# Reshaping a minibinder against a bacterial TetR/AcrR regulator

The surface this binder covers is a pair of helical stretches and a short loop, where leucine and isoleucine sit among many acidic side chains. It belongs to a bacterial transcriptional regulator of the TetR/AcrR family. All structures and outcomes here come from computer prediction, and no binding has been measured.

Target sequence: MPWEKNFNIDDAVDRATEVFWAKGYEATSLADLLQAIGINKGSFYNAFGSKKKLFTQSLLKYEREQRRDILAELESLEDPVLAINKLFDALIEQSLTDKDKKGCFLVNTALDLPNHDIDTQKTVKKGLKGSESFFERQIKSGIQTGAIPKTIDPGICAKGLLALLVGLRVLARGVFDKTSLMAIKKQAIDLIH

Starting binder, 90 residues: SDEAALRADVSVYVKDGINYLNYNGRQFKYKRGSSNGIIATIAVEEALRLRAKVYRLRAAGGSEATERRLRRVMRAFRRAHARLVAFIAQ

This is the structural model for those sequences.
């Protein structure tokens, strides 16, 4: 079929990601995915194997494209305090422009992690550990330059900052307004002073 | 060249509700809240901040300490500018 020649795996994963991000794994039917991607059932299974495998692929692509690239840009600043400030600014901006209140696909998946398969659990753990490690590296660098007090424990503080990041993305889904989200940022900045 | 990068006309602005990145008179739309939009504004703001530092250090004169700092800031500026150029090449 001529239209089958234009089927792009990467575009299909992007479309699946939007559906899974909006509805979650359980609420997303195979029919929802077939409609969003624009392929038949046979082509779906040949390309992806299962709904569950596509969910993990979608989550991996989201983590690479929506989270990892921002952290890399912030790390390139080589200014730990500025990097942490700009990260929380980015989280607030993402939350305030999120009209459908979809939140963070990775954080949303973490909230019911035991209900997901091992590959999904590994993906979520790696993504959250990546954010924790980013914070720890910034704090260690800031201590070495004197921008962050030597009295701050980098490992403990990084865990606190990760908790604030997760809380911000959850609470932004209809519980906290802009002023409340900015209060979370203030607490995050206070942790490194 | 370093001078061409320093002289580049770079800014971000909003016109009629649309976000733009200007690079030497070329306009690139970006979406607020998207990953690429966030990265673009970080890259522009850093490039402009470091450019201002380069000019301040050049004006301050040629002490050894100032020249060491100028070399460090110039390296940081080159990195920030290269990331900005990579963004607009997409």
């Amino acid at each position: 079929m001529p239209w089958e020649k234009n089927f792009n795996i990467d575009d299909a994963v992007d479309r699946a990601t939007e559906v899974f991000w909006a509805k979650g794994y359980e609420a997303t039917s195979l029919a929802d995915l077939l409609q969003a991607i624009g392929i038949n059932k046979g082509s779906f299974y040949n390309a992806f194997g299962s709904k569950k495998k596509l969910f993990t692929q979608s989550l991996l692509k989201y983590e690479r494209e929506q989270r990892r690239d921002i952290l890399a840009e912030l790390e390139s600043l080589e200014d730990p305090v500025l990097a942490i400030n700009k990260l929380f600014d980015a989280l607030i901006e993402q939350s305030l422009t999120d009209k459908d209140k979809k939140g963070c696909f990775l954080v949303n998946t973490a909230l019911d992690l035991p209900n997901h398969d091992i590959d999904t659990q590994k993906t979520v753990k790696k993504g959250l550990k990546g954010s924790e490690s980013f914070f720890e590296r910034q704090i260690k660098s800031g201590i070495q330059t004197g921008a962050i007090p030597k009295t701050i424990d980098p490992g403990i503080c990084a865990k606190g900052l990760l908790a604030l990041l997760v809380g911000l993305r959850v609470l932004a889904r209809g519980v906290f307004d802009k002023t409340s989200l900015m209060a979370i940022k203030k607490q995050a900045i206070d942790l490194i002073h | 060249s370093d001078e061409a990068a320093l002289r580049a006309d770079v800014s971000v602005y909003v016109k009629d509700g649309i976000n733009y990145l200007n690079y030497n008179g070329r306009q690139f739309k970006y979406k607020r809240g998207s990953s690429n939009g966030i990265i673009a504004t970080i890259a522009v703001e850093e490039a402009l901040r470091l450019r201002a530092k380069v000019y301040r250090l050049r004006a301050a004169g040629g002490s050894e300490a100032t020249e060491r700092r100028l070399r460090r800031v110039m390296r940081a500026f080159r990195r920030a500018h290269a990331r900005l150029v990579a963004f607009i090449a997409q």

Each design makes one or two swaps in the running best, initially the starting binder. Residues belong to the binder unless marked as the target's.

## The loop and the neighbouring helices

What is the predicted binding consequence of G33→L?

Result: Decline, and a steep one. In the running best, the backbone of loop residue G33 hydrogen-bonds to target E93. With leucine, the binder has no reliable placement. The loop may need glycine's flexibility or small size.

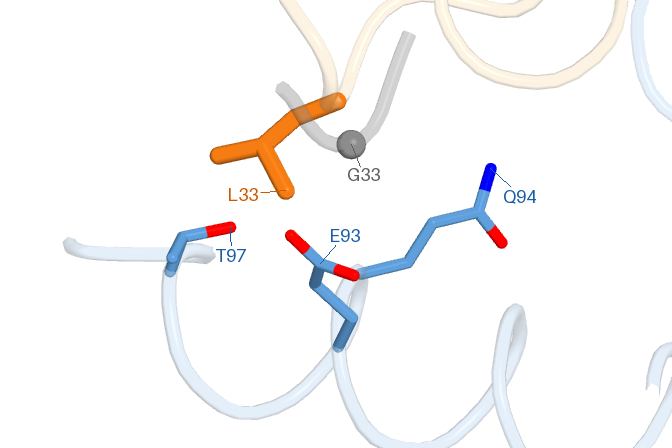
G33→L near target E93, Q94 and T97, with the old side chain gray, the new one orange and target residues blue. In every panel, a dashed line is a polar contact in that particular model; the text follows the consensus of the predictions, so the two can differ.

Is I39→L + R79→F a predicted upgrade over the running best?

Result: No, it's a downgrade. On helix 2, L39 keeps isoleucine's contact with target I70 and E73 but loses target D69. On helix 3, phenylalanine gives up the salt bridge from R79 to target E78, and R83 stops resting against target S76. Either swap could be responsible.

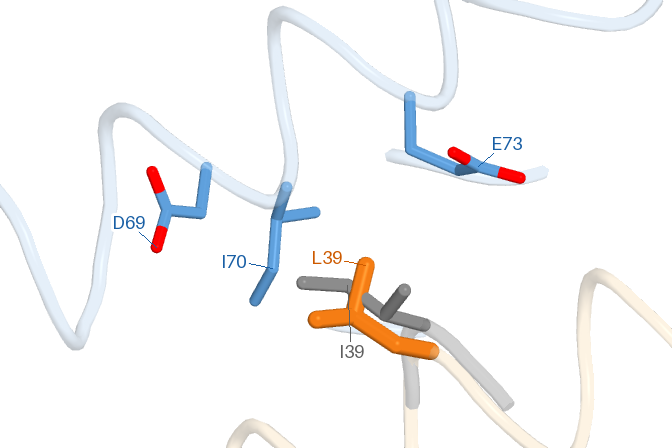
I39→L with target D69, I70 and E73.

How does F28→Y + A76→L compare with the running best?

Result: It probably outperforms it, and both swaps carry forward. Position 28, on strand 3, makes no lasting target contact with either ring. On helix 3, L76 grazes target E78, which alanine does not. R32 shifts its packing from target E93 to T97, and S35 gains contact with target I70. The binder may seat better, though neither swap can be credited alone.

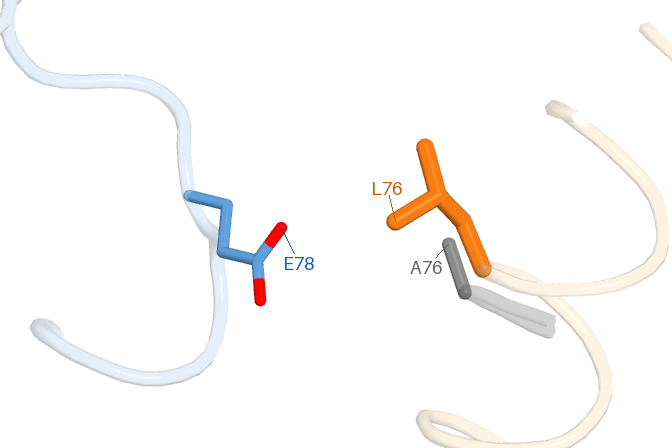
A76→L beside target E78.

Does R32→N + R49→S make the modelled binder stickier?

Result: No, less sticky. In the loop, asparagine trades arginine's contact with target T97 for a hydrogen bond to target E93. On helix 2, serine loses the light touch of R49 on target D79 and L82. The shorter side chains may sacrifice useful reach.

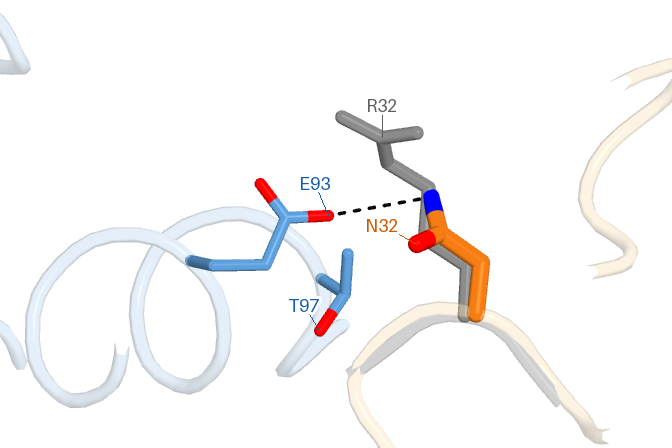
R32→N with target E93 and T97.

## Around the target's E78 loop and Q66

What happens to predicted binding with E45→Y + R79→E?

Result: It likely goes down sharply. E45 on helix 2 forms a salt bridge with target K86, as R79 does with target E78. The variant has no dependable docked position. Tyrosine removes one charge pair and glutamate could make the other repulsive, but their effects cannot be separated.

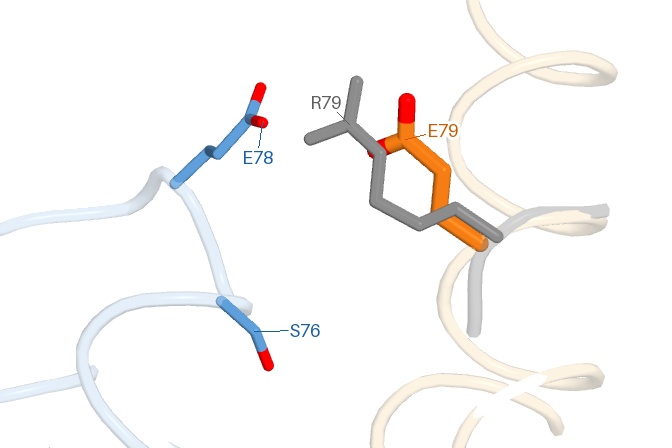
R79→E, laid onto the earlier design's pose, with target S76 and E78.

What verdict describes the expected effect of R49→N + L76→R on binding?

Result: Decline. N49 no longer brushes target D79 and L82, while R76 skims target L77 instead of E78, forming no salt bridge. R32 loses target T97 and S35 loses target I70, suggesting a shift in how the binder sits.

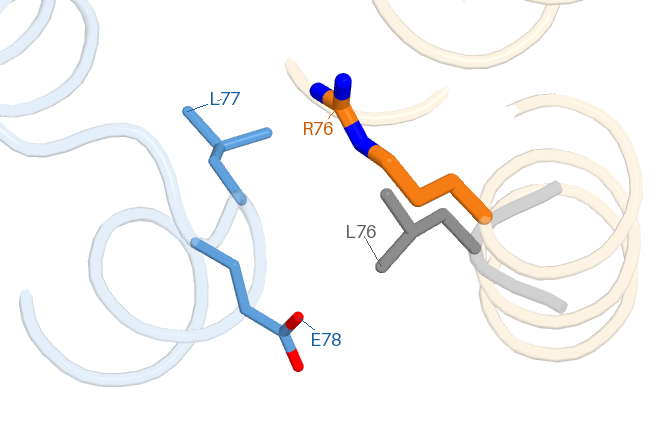
L76→R near target L77 and E78.

Is S35→E + E46→S an upgrade for predicted binding?

Result: No, it's a major downgrade. On helix 2, S35 hydrogen-bonds to target Q66 and touches target I70, while E46 lies against target L77. With both replaced, no convincing complex emerges. Glutamate may be too large and acidic for the serine's place, and serine may be too short to cover the leucine.

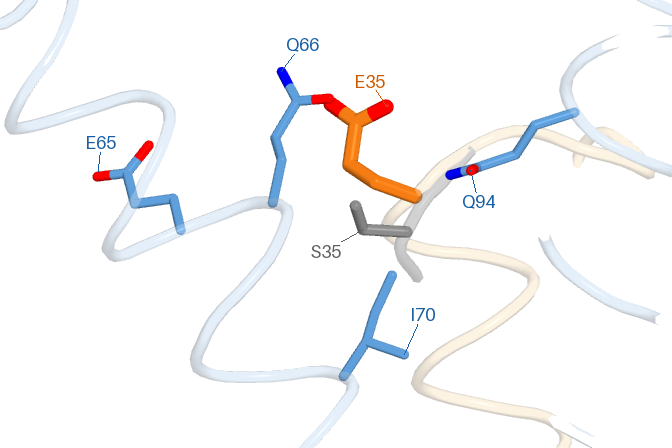
S35→E with target E65, Q66, I70 and Q94.

How does E46→I fare against the running best?

Result: It probably underperforms by a wide margin. Isoleucine keeps the contact with target L77 and adds target E73, and R72 gains a salt bridge to target E78. However, R32, S35 and R83 lose their packing on target T97, I70 and S76, respectively. A branched, nonpolar side chain here may unsettle the wider fit.

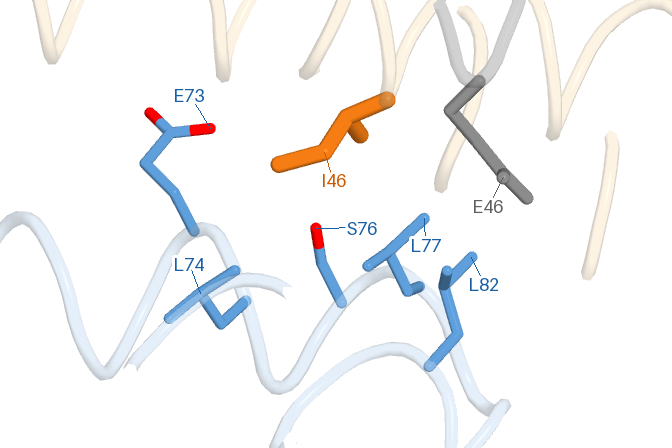
E46→I among target E73, L74, S76, L77 and L82.

## Facing the target's E93 and E73

Is the binder predicted to be stickier with R32→Q?

Result: Yes, stickier, and this becomes the running best. Glutamine keeps arginine's contact with target T97 and adds a hydrogen bond to target E93. The G33 backbone now bonds to target Q94, and I38 reaches target E93. Glutamine seems long enough to serve both T97 and E93, whereas the shorter asparagine engages only E93.

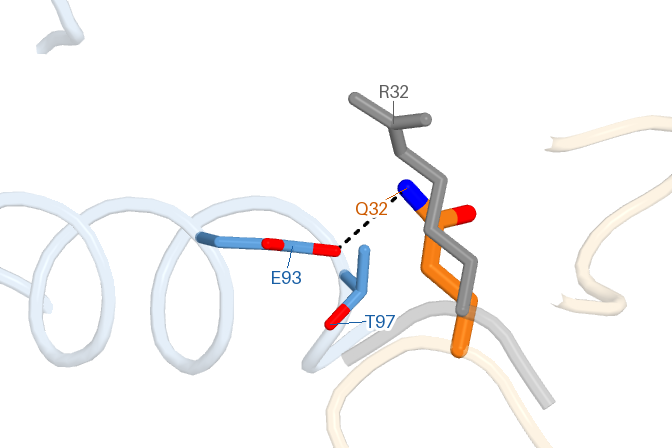
R32→Q with target E93 and T97.

What does R83→E do to modelled binding?

Result: It likely goes down. On helix 3, R83 forms a salt bridge with target E73 and hydrogen-bonds to target S76. Glutamate loses both and puts negative charge near that E73. Farther away, Q32 and I38 lose their contacts with target E93, and the G33 bond moves from target Q94 to E93.

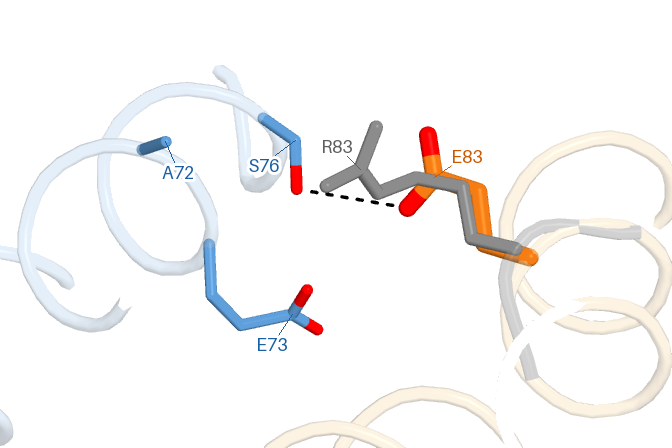
R83→E with target A72, E73 and S76.

What is the computed binding consequence of R83→M?

Result: Decline. Methionine still leans on target S76 but offers neither the salt bridge nor the hydrogen bond, and the loop's bonds change as they do with glutamate. Since a neutral replacement also falls short, arginine's charge and hydrogen bonding probably help in their own right.

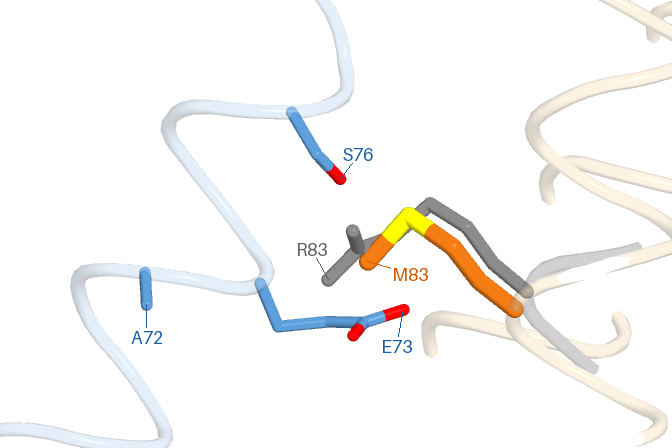
R83→M with target A72, E73 and S76.

Is Q32→E expected to be an upgrade for binding?

Result: No, it's a downgrade. Glutamate has nearly glutamine's shape and still touches target T97. But the hydrogen bond to target E93 gives way to neighbouring negative charges, and I38 loses contact with that residue too. This points to the amide as the useful feature.

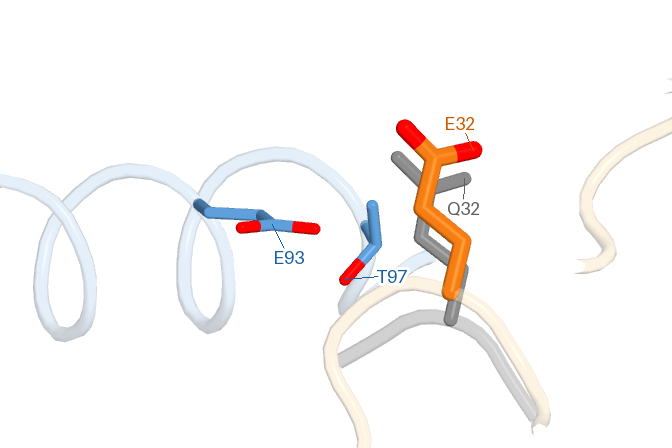
Q32→E with target E93 and T97.

## Helix 2 and its surroundings

How does V54→I + R69→E measure up to the running best?

Result: It probably outperforms it, so both swaps stay. Neither position 54 on helix 2 nor position 69 on helix 3 has a persistent target contact, before or after. The contacts do not explain the gain.

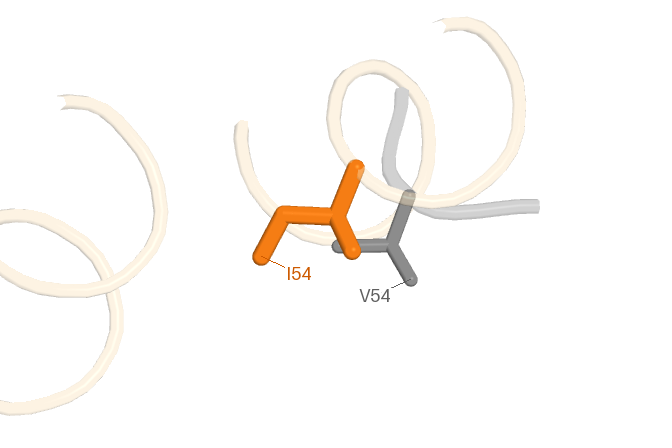
V54→I, with no target residue close enough to be drawn.

Does I38→F + E45→W make for a stickier binder in the prediction?

Result: No, far less sticky. I38 nestles among target I70, A90, E93 and Q94, and E45 pairs with target K86. With the two aromatic rings, the binding position becomes uncertain. Crowding, the lost charge pair or both may be the cause.

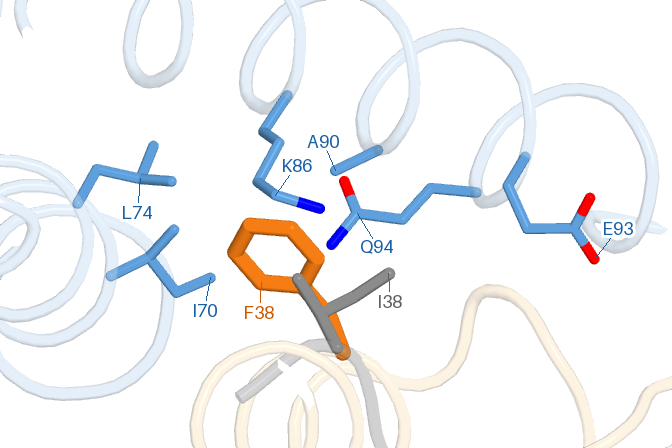
I38→F among target I70, L74, K86, A90, E93 and Q94.

What happens to computed binding with A43→D + R49→E?

Result: It likely drops steeply. A43 on helix 2 only just reaches target E73, whereas aspartate presses a like charge against it. E49 loses arginine's contact with target L82, and I42 loses target E73. Added negative charge plausibly clashes with this acidic surface, though neither swap is tested alone.

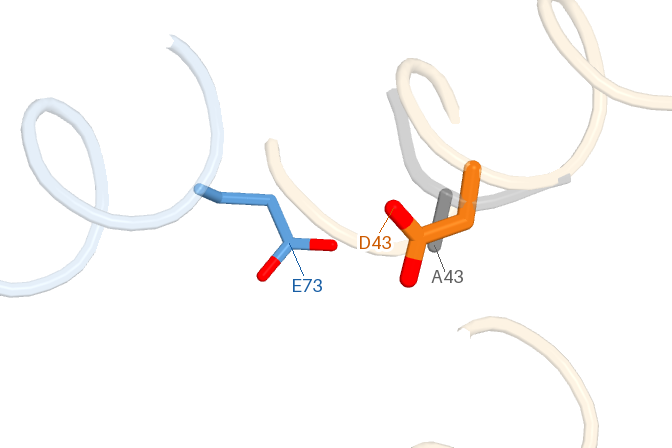
A43→D beside target E73.

What verdict sums up the predicted effect of R7→K + Q32→Y on binding?

Result: Decline, a large one. Position 7, on helix 1, has no stable target contact either way. Y32 lies against target E93 and T97 but lacks glutamine's hydrogen bond. G33 loses its bond to target Q94, I38 loses target E93, and S35 switches its hydrogen bonding from target E65 to Q66. The ring may displace the loop, although a contribution from K7 cannot be excluded.

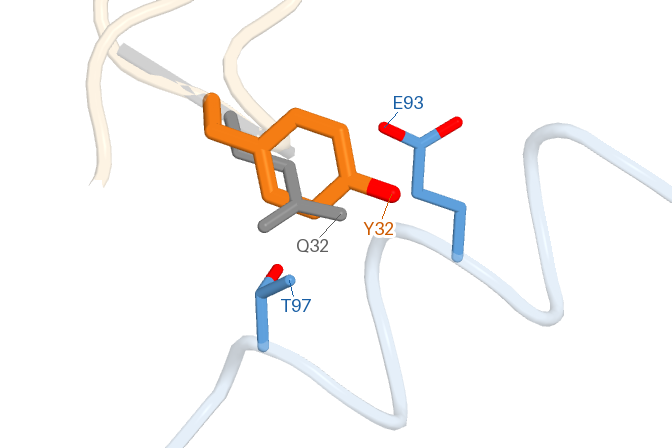
Q32→Y with target E93 and T97.

## The whole interface

The best design overall carries F28→Y + R32→Q + V54→I + R69→E + A76→L. It is predicted to bind far better than the start, with a confidently modelled interface.

Final sequence: SDEAALRADVSVYVKDGINYLNYNGRQYKYKQGSSNGIIATIAVEEALRLRAKIYRLRAAGGSEATERELRRVMRLFRRAHARLVAFIAQ

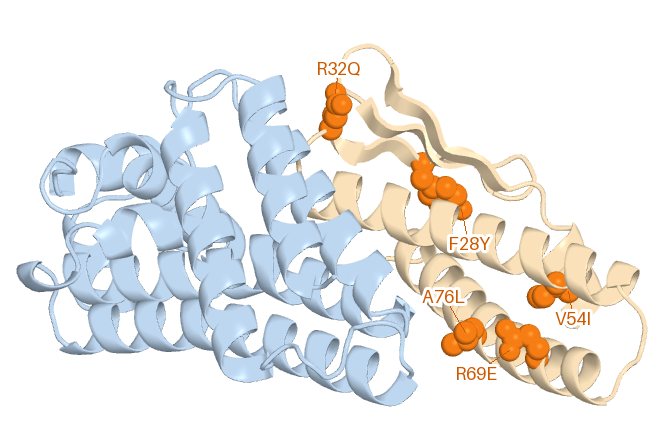
The final complex, with the target pale blue, the binder pale orange and side chains that differ from the start as orange spheres.

The predictions favor an aliphatic centre on helix 2, where I38, I39 and I42 cover target I70, L74, L77 and A90. Around it, they favor matched charges: E45 for target K86, R75 and R79 for target E78, and R83 for target E73 and S76. Of these, only R83 is tested alone.

In the loop, they favor glycine at 33 and glutamine at 32, whose neutral amide bonds to target E93. The best design also keeps a small polar S35 by target E65 and Q66, E46 against target L77, a long R49 on target L82 and L76 on target E78.

The predictions argue against acids facing target E73 or E93, leucine at 33 and isoleucine at 46. On the weaker evidence of paired swaps, they also discourage aromatic rings at 32, 38, 45 and 79, acids at 35 and 79, and shorter side chains at 49.